# Substitutions in a minibinder against a Bradyrhizobium PilZ domain-containing protein

The target was a PilZ domain-containing protein from an unclassified Bradyrhizobium.

Target sequence, possibly a single domain of the protein: MALLFGRKSRSVRRRVNQDAWMSLEGDFAARKCTVVDISENGAKLKIEDPQFIRPQFRLKFSRTDHGRRCKVAWRKGLLLGVEFL

Starting binder sequence: SNLFDVTVEEAVKAILEYAKQRPKSPLVIFFKFKTGGEAALEVTYDKKKNKINIDAIVDKKIDFKKEIKIFVKEILKELRKNGYKAKGKIVLQ

Computed backbone of the complex, before any changes:
Amino acid sequence: MALLFGRKSRSVRRRVNQDAWMSLEGDFAARKCTVVDISENGAKLKIEDPQFIRPQFRLKFSRTDHGRRCKVAWRKGLLLGVEFL
Amino acid sequence: SNLFDVTVEEAVKAILEYAKQRPKSPLVIFFKFKTGGEAALEVTYDKKKNKINIDAIVDKKIDFKKEIKIFVKEILKELRKNGYKAKGKIVLQ
Repeated sequence: MALLFGRKSRSVRRRVNQDAWMSLEGDFAARKCTVVDISENGAKLKIEDPQFIRPQFRLKFSRTDHGRRCKVAWRKGLLLGVEFL
Repeated sequence: SNLFDVTVEEAVKAILEYAKQRPKSPLVIFFKFKTGGEAALEVTYDKKKNKINIDAIVDKKIDFKKEIKIFVKEILKELRKNGYKAKGKIVLQ
């Protein structure tokens, strides 16, 4: 069990259940998804048609967010596991 | 000549590619005014009607509503030429 101050660190995985956008680097177009949970090293994403998501993309957490490059580590049902690069 | 960093042609191409997939999730097109400011098109597809809906998401502070309406109108015109029903609206946030 992590210490209370450890739960405030970036290593702590937390459930956020918020909107996000999966875009190609430099592209103006993105697909909307839900971030189920997130940590320093990755995230679990949900989207209803995950088969159309490329193996690498930039994940933005708001419309003005620069975002983070990531890669798909696994796919299961409507879920995508991604690793931040 | 264009007010935005994304052209009607580029937006239409992206929307048509998206709609061909018969998708359930939205497409979002981010764009900027060349004079500064940002907006987005949130695009959805209705399989039953073969219809594309576009919500132009605009910050209440930015007074380029007329220019965005024209941009969306031209996009809808091109989508209809490609066999889709299409409609759009401005959403202020």

All structures and changes in binding described here were computed, not measured.

## 1. Ala14 to Met

Ala14, in the binder's first helix, lay at the edge of target Phe28 and Ala29. Its replacement by Met was predicted to weaken binding, so the starting design remained the incumbent. Met14 rested against target Phe28, and binder Phe30 gained contact with target Ala30. These added contacts did not explain the loss.

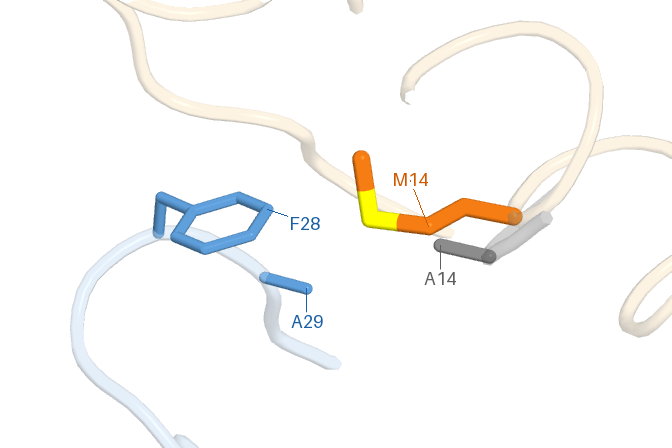
Ala14 to Met beside target Phe28 and Ala29, with the old side chain gray, the new one orange and target residues blue, as in all close-ups. Only one of the repeated predictions is pictured each time, with dashes for its possible hydrogen bonds; the text counts only contacts that most of the models share.

## 2. Gln21 to Phe

In the same helix, binder Gln21 hydrogen-bonded to target Arg31 and lay against target Phe52. With Phe here, predicted affinity decreased. The ring only grazed target Phe52 and could not replace the amide as a hydrogen-bond partner for the arginine, which probably accounted for the decline.

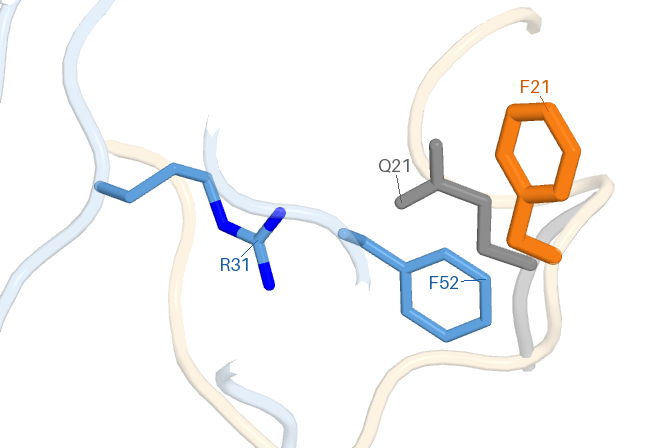
Gln21 to Phe, with target Arg31 and Phe52.

## 3. Val6 to Ile, Pro23 to Arg and Ile29 to Thr

Binder Val6, in a loop, and Ile29, in the first strand, both contacted target Phe28. Pro23, in the loop preceding that strand, skimmed target Arg31 and Asp49. The mutant ranked far worse and could not be placed reliably on the target. Thr may have offered the target's aromatic ring a poorer surface, and Arg may have disturbed the loop, but their effects could not be separated.

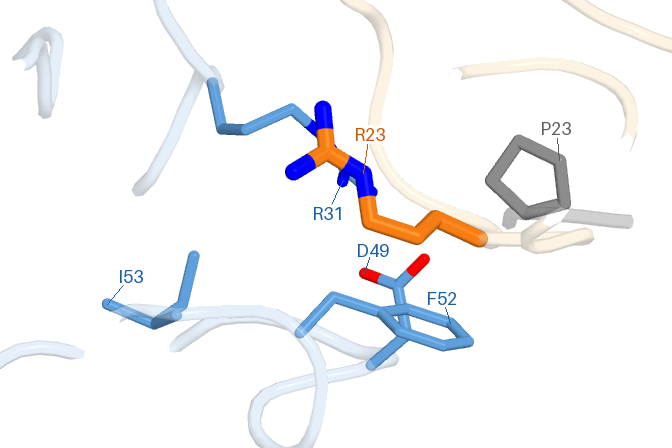
Pro23 to Arg, superposed on the incumbent's pose, near target Arg31, Asp49, Phe52 and Ile53.

## 4. Gln21 to Lys, Phe30 to Tyr and Glu42 to Asp

Binder Gln21 engaged target Arg31 and Phe52. Phe30, in the first strand, paired its backbone with target Phe28 and leaned on target Trp21 and Arg63, while Glu42, in the second strand, formed a salt bridge with target Lys32. The combination brought a large predicted loss.

Lys21 kept only the contact with target Phe52. Tyr30 preserved the backbone pairing and touched target Phe28 and Arg63, but no longer Trp21. Asp42 bridged to target Arg63 instead of Lys32. Replacing the hydrogen-bond partner of target Arg31 with a like charge was one plausible cause.

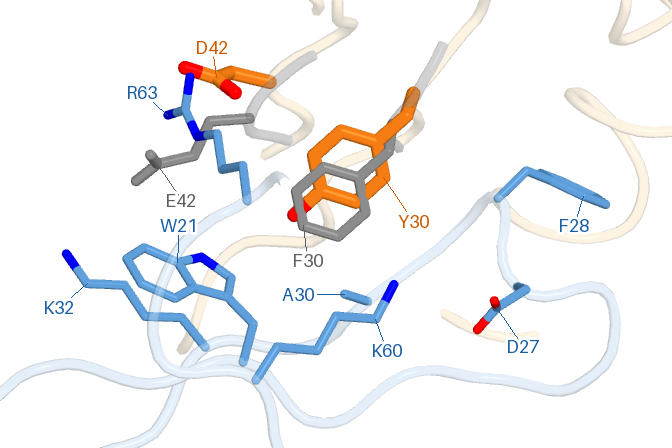
Phe30 to Tyr and Glu42 to Asp, with target residues including Trp21, Phe28, Lys32 and Arg63.

## 5. Pro23 to Asp, Pro26 to Phe and Phe30 to Asp

Binder Pro23 sat at the margin of target Arg31 and Asp49. In the first strand, Pro26 lay against target Lys32 and shared a backbone hydrogen bond with it, and Phe30 met target Trp21, Phe28 and Arg63. These substitutions were expected to reduce affinity greatly. No dependable bound structure emerged, leaving the cause uncertain, although bulk at 26 or charge at 30 could have disrupted the strand pairing.

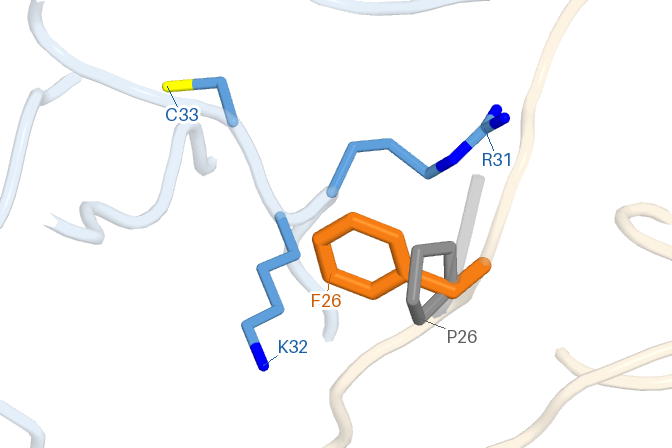
Pro26 to Phe, overlaid on the incumbent's pose, beside target Arg31, Lys32 and Cys33.

## 6. Leu27 to Gln

Leu27, in the binder's first strand, made only glancing contact with target Ala29, Ala30 and Arg31. Gln was predicted to strengthen binding, and this mutant became the incumbent. The new residue touched the same neighbors just as lightly, while binder Ser25 now also rested against target Arg31. A polar amide may have suited the arginine's surroundings better than leucine, although no new hydrogen bond supported this inference.

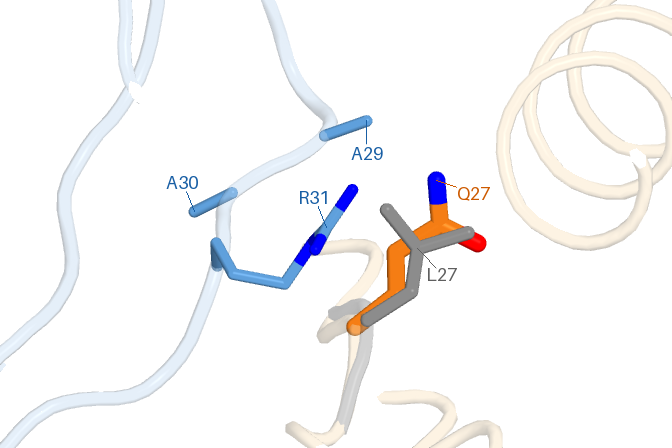
Leu27 to Gln, with target Ala29, Ala30 and Arg31.

## 7. Glu10 to Leu

From the binder's first helix, Glu10 reached target Phe28. Leu left predicted affinity essentially unchanged and was not adopted. It contacted the same ring, suggesting that a more hydrophobic side chain offered little advantage here.

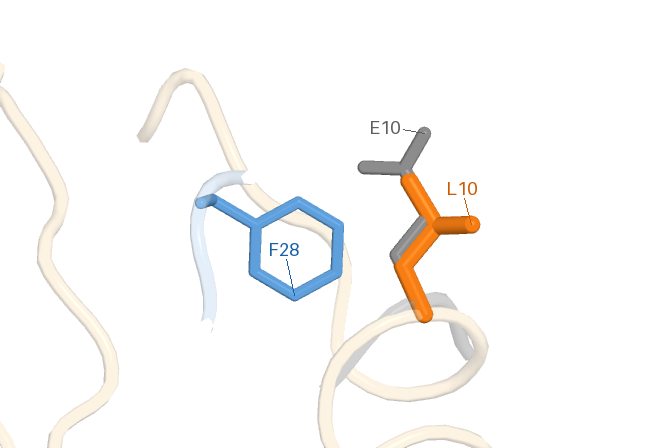
Glu10 to Leu beside target Phe28.

## 8. Glu38 to Phe

Glu38, in the binder's second strand, brushed target Arg63 and Thr64. The Phe mutant ranked worse than the incumbent. Its ring settled against target Thr64, but a wholly nonpolar side chain was perhaps a poor match for this polar patch.

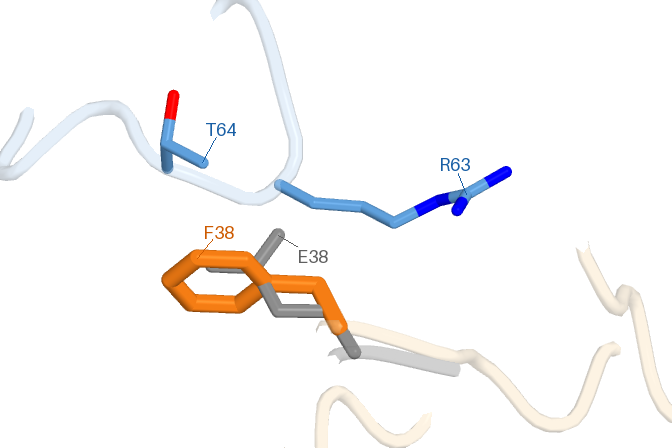
Glu38 to Phe, with target Arg63 and Thr64.

## 9. Lys24 to Phe

The binder's loop residue Lys24 lay along target Glu48 and made a backbone hydrogen bond to target Asp49. Predicted affinity fell sharply with Phe. The new residue scarcely reached target Glu48, and the hydrogen bond disappeared. Removing a positive charge beside these acidic residues probably cost favorable electrostatics and may have shifted the loop.

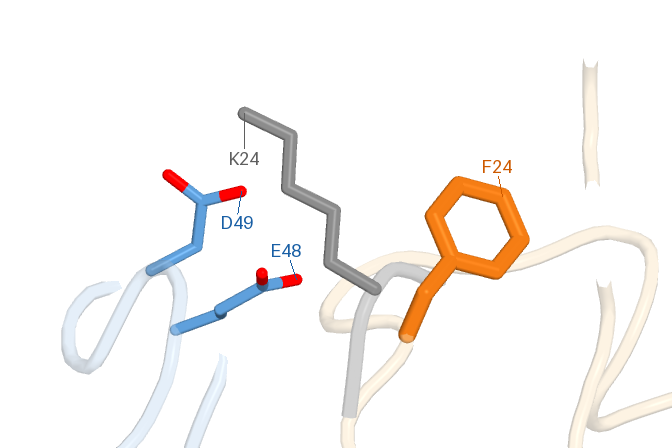
Lys24 to Phe, with target Glu48 and Asp49.

## 10. Ile29 to Tyr

In the incumbent's first strand, Ile29 sat against target Phe28 and Ala29. Substitution with Tyr gave a predicted loss. Tyr29 kept both contacts, but its neighbors rearranged. Binder Gln27 now lay against target Arg31 and hydrogen-bonded to it, while Ser25 exchanged its bond to that arginine for one to the backbone of target Glu48. Binder Glu10 lost contact with target Phe28, and Phe30 with target Trp21. The larger ring may have altered how the whole strand was seated.

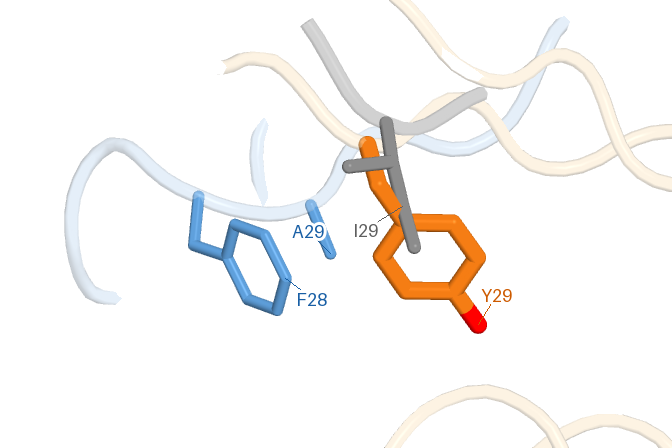
Ile29 to Tyr beside target Phe28 and Ala29.

## 11. Glu38 to His

Binder Glu38, on the fringe of target Arg63 and Thr64, was next changed to His. The mutant ranked about level with the incumbent, which was retained. Like Phe before it, His38 contacted target Thr64. That His was tolerated suggested that polarity mattered more here than negative charge.

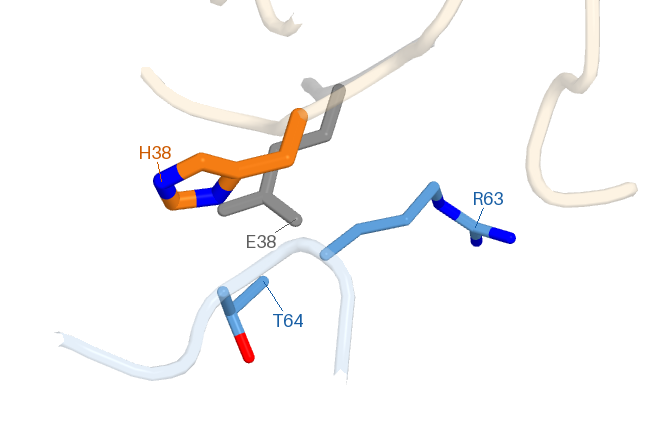
Glu38 to His, with target Arg63 and Thr64.

## 12. Gln21 to Asn, Val28 to Glu and Lys32 to Glu

Binder Gln21 engaged target Arg31 and Phe52. In the first strand, Val28 lay against target Trp21 and paired its backbone with target Ala30, whereas the binder's own Lys32 had no persistent partner on the target. Together the substitutions were predicted to weaken binding markedly.

Glu28 kept the valine's contacts, added a hydrogen bond to target Trp21 and formed salt bridges with target Lys32 and Arg63. Glu32 grazed target Thr64. However, the shorter Asn21 lost its hold on the target, and binder Ile29 parted from target Phe28. These losses, or the cost of partly burying a carboxylate, may have outweighed the new bonds.

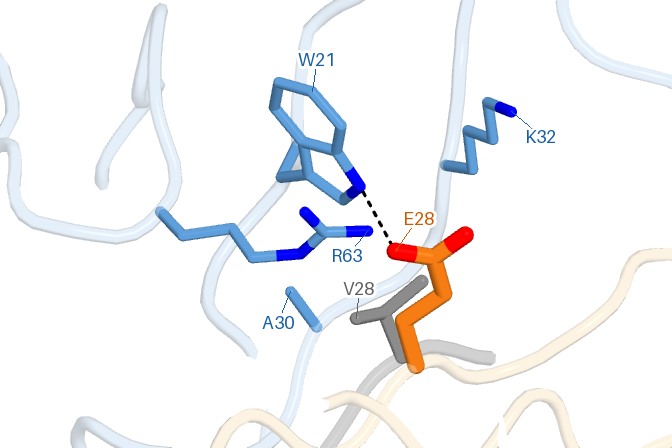
Val28 to Glu, with target Trp21, Ala30, Lys32 and Arg63.

## 13. Gln21 to Lys, Lys24 to His and Glu38 to Tyr

Binder Gln21 contacted target Arg31 and Phe52, Lys24 adjoined target Glu48 and Asp49, and Glu38 lightly touched target Arg63 and Thr64. The result was a large predicted loss, with no trustworthy placement of the binder. Both the amide at 21 and the lysine at 24 had appeared important in single mutants, so their joint removal was a plausible, though unproven, explanation.

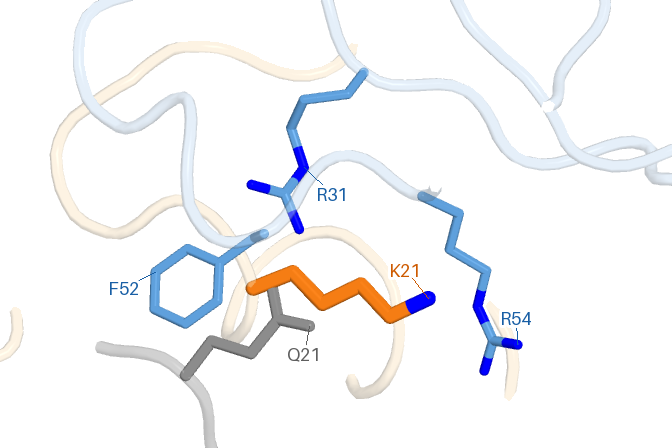
Gln21 to Lys, superposed on the incumbent's pose, near target Arg31, Phe52 and Arg54.

## 14. Val6 to His, Pro23 to Ser and Ile57 to Val

Binder Val6 contacted target Phe28, Pro23 skimmed target Arg31 and Asp49, and Ile57, in the third strand, just reached target Arg63. This mutant ranked far below the incumbent.

His6 stayed against target Phe28, while Val57 had no lasting target contact. Ser23 hydrogen-bonded to target Asp49 and lay against it and Phe52. Meanwhile, binder Ser25 lost its hydrogen bonds to target Arg31 and Asp49, and Glu42 its salt bridge to target Lys32. Proline may have held the loop in a shape that positioned Ser25, although that substitution was never tested alone.

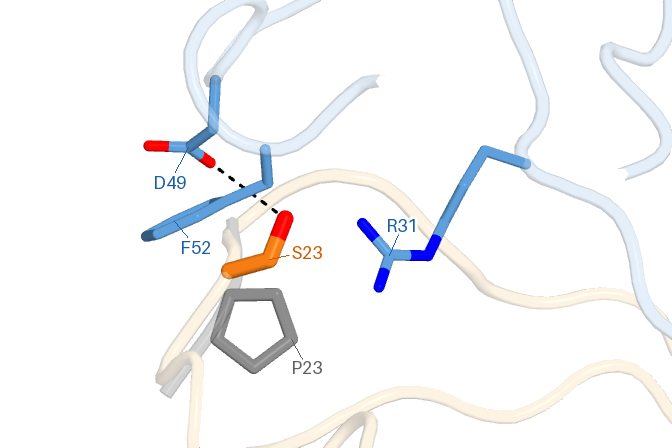
Pro23 to Ser, with target Arg31, Asp49 and Phe52.

## 15. Gln21 to Ile

Binder Gln21, which bonded to target Arg31 and touched Phe52, was replaced by Ile. The substitution was expected to reduce affinity. Ile21 maintained contact with target Phe52 but could not hydrogen-bond to Arg31, and binder Ser25 no longer nestled against that arginine. Nonpolar contact alone apparently could not replace the amide.

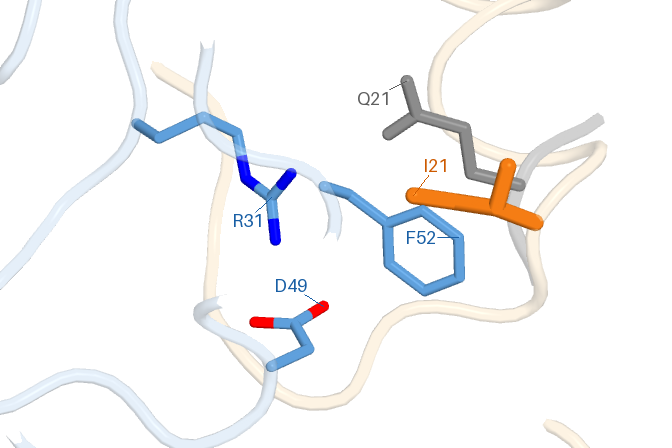
Gln21 to Ile, with target Arg31, Asp49 and Phe52.

## 16. Val6 to Pro, Phe30 to Glu and Ala40 to Gly

Binder Val6 touched target Phe28, and Phe30 paired with that residue's backbone while contacting target Trp21 and Arg63. Ala40, in the second strand, was marginally within reach of target Arg63. Predicted affinity decreased.

Pro6 and Gly40 preserved their predecessors' contacts, and binder Ser25 gained a backbone hydrogen bond to target Asp49. Glu30 kept the backbone pairing and lay against target Arg63 without forming a salt bridge, but lost target Trp21. An uncompensated charge, or a strand loosened by glycine, may have contributed.

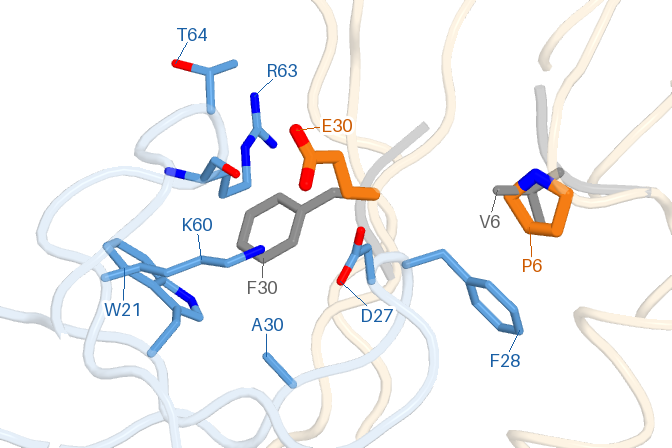
Phe30 to Glu and Val6 to Pro, with target residues including Trp21, Phe28, Arg63 and Thr64.

## 17. Glu10 to Asp, Pro26 to Gly and Phe30 to Val

Binder Glu10 contacted target Phe28, Pro26 lay against target Lys32 and paired with its backbone, and Phe30 met target Trp21, Phe28 and Arg63. The mutant showed a predicted gain and became the incumbent, carrying all three substitutions forward.

Asp10 still touched target Phe28, and Gly26 kept only the backbone bond. Val30 retained its backbone pairing and contacted target Arg63 and Thr64 but not Trp21, so that contact at position 30 appeared dispensable. Binder Val28 gained packing against target Ala30 and Arg63, and Glu38 a hydrogen bond to target Thr64, while Glu42 lost its salt bridge to target Lys32. Smaller side chains may have let the binder's sheet sit closer, but no single substitution could be credited.

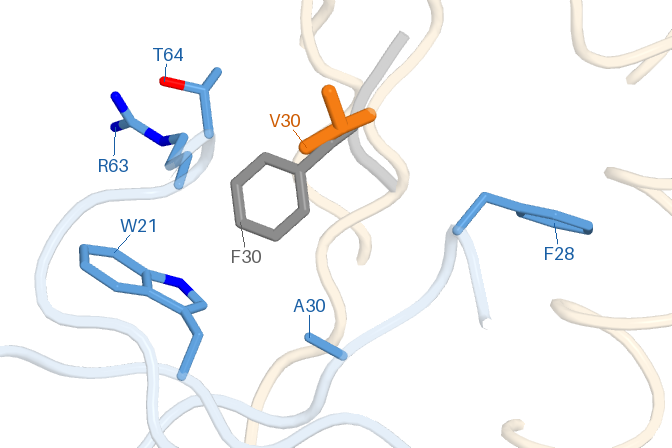
Phe30 to Val, with target Trp21, Phe28, Ala30, Arg63 and Thr64.

## 18. Gln21 to Glu, Gly26 to Tyr and Asn82 to Ser

Binder Gln21 engaged target Arg31 and Phe52, and Gly26 paired with the backbone of target Lys32. Asn82, in the second helix, had no consistent contact with the target. These substitutions were expected to reduce affinity substantially, and the bound arrangement was too uncertain to interpret. As with Phe earlier, an aromatic ring at 26 may have crowded the paired strands, although neither was tested alone.

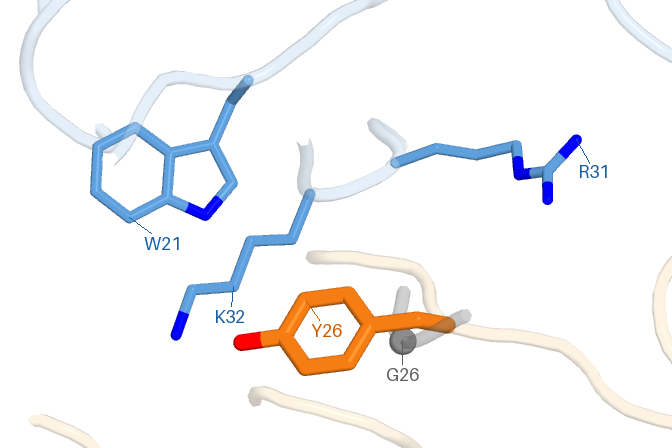
Gly26 to Tyr, overlaid on the incumbent's pose, near target Trp21, Arg31 and Lys32.

## Final design and target preferences

The best design was mutant 17, which differed from the start by Glu10 to Asp, Pro26 to Gly, Leu27 to Gln and Phe30 to Val. It ranked better than the starting design, and its interface was predicted with confidence.

Final binder sequence: SNLFDVTVEDAVKAILEYAKQRPKSGQVIVFKFKTGGEAALEVTYDKKKNKINIDAIVDKKIDFKKEIKIFVKEILKELRKNGYKAKGKIVLQ

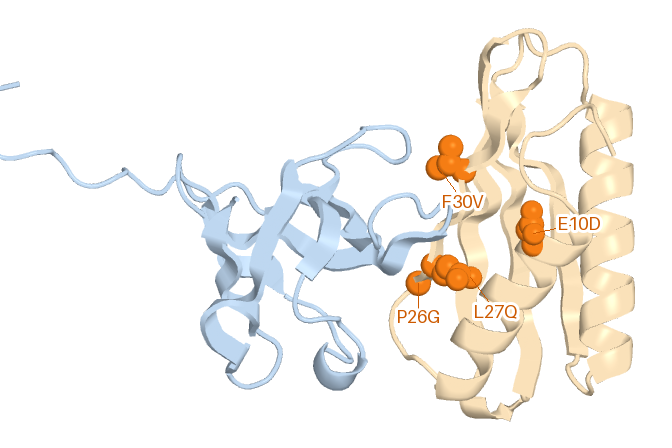
The final complex, with the target pale blue, the binder pale orange and the side chains that differ from the start as orange spheres.

The predictions favored a binder strand whose positions 26, 28 and 30 paired through the backbone with target Lys32, Ala30 and Phe28, respectively. Compact residues suited these positions, with Gly26, Val28 and Val30 in the best design, while polar Gln was preferred to Leu at 27. Binder Val6, Asp10, Ala14 and Ile29 surrounded target Phe28, and enlarging 14 to Met or 29 to Tyr lowered predicted affinity.

At one end of the strand, the predictions favored binder Gln21 and Ser25 as hydrogen-bond partners for target Arg31, with Tyr18 resting against it, and Lys24 beside target Glu48 and Asp49. At the other, a polar residue at 38 suited target Thr64, while binder Glu42 formed a salt bridge with target Arg63 and Ile57 lay against that arginine.

The predictions argued against replacing Gln21 and against Phe at 24 or 38. Less certainly, since these occurred only in combinations, they disfavored replacing Pro23, placing aromatic residues at 26 and introducing acidic residues at 28 or 30.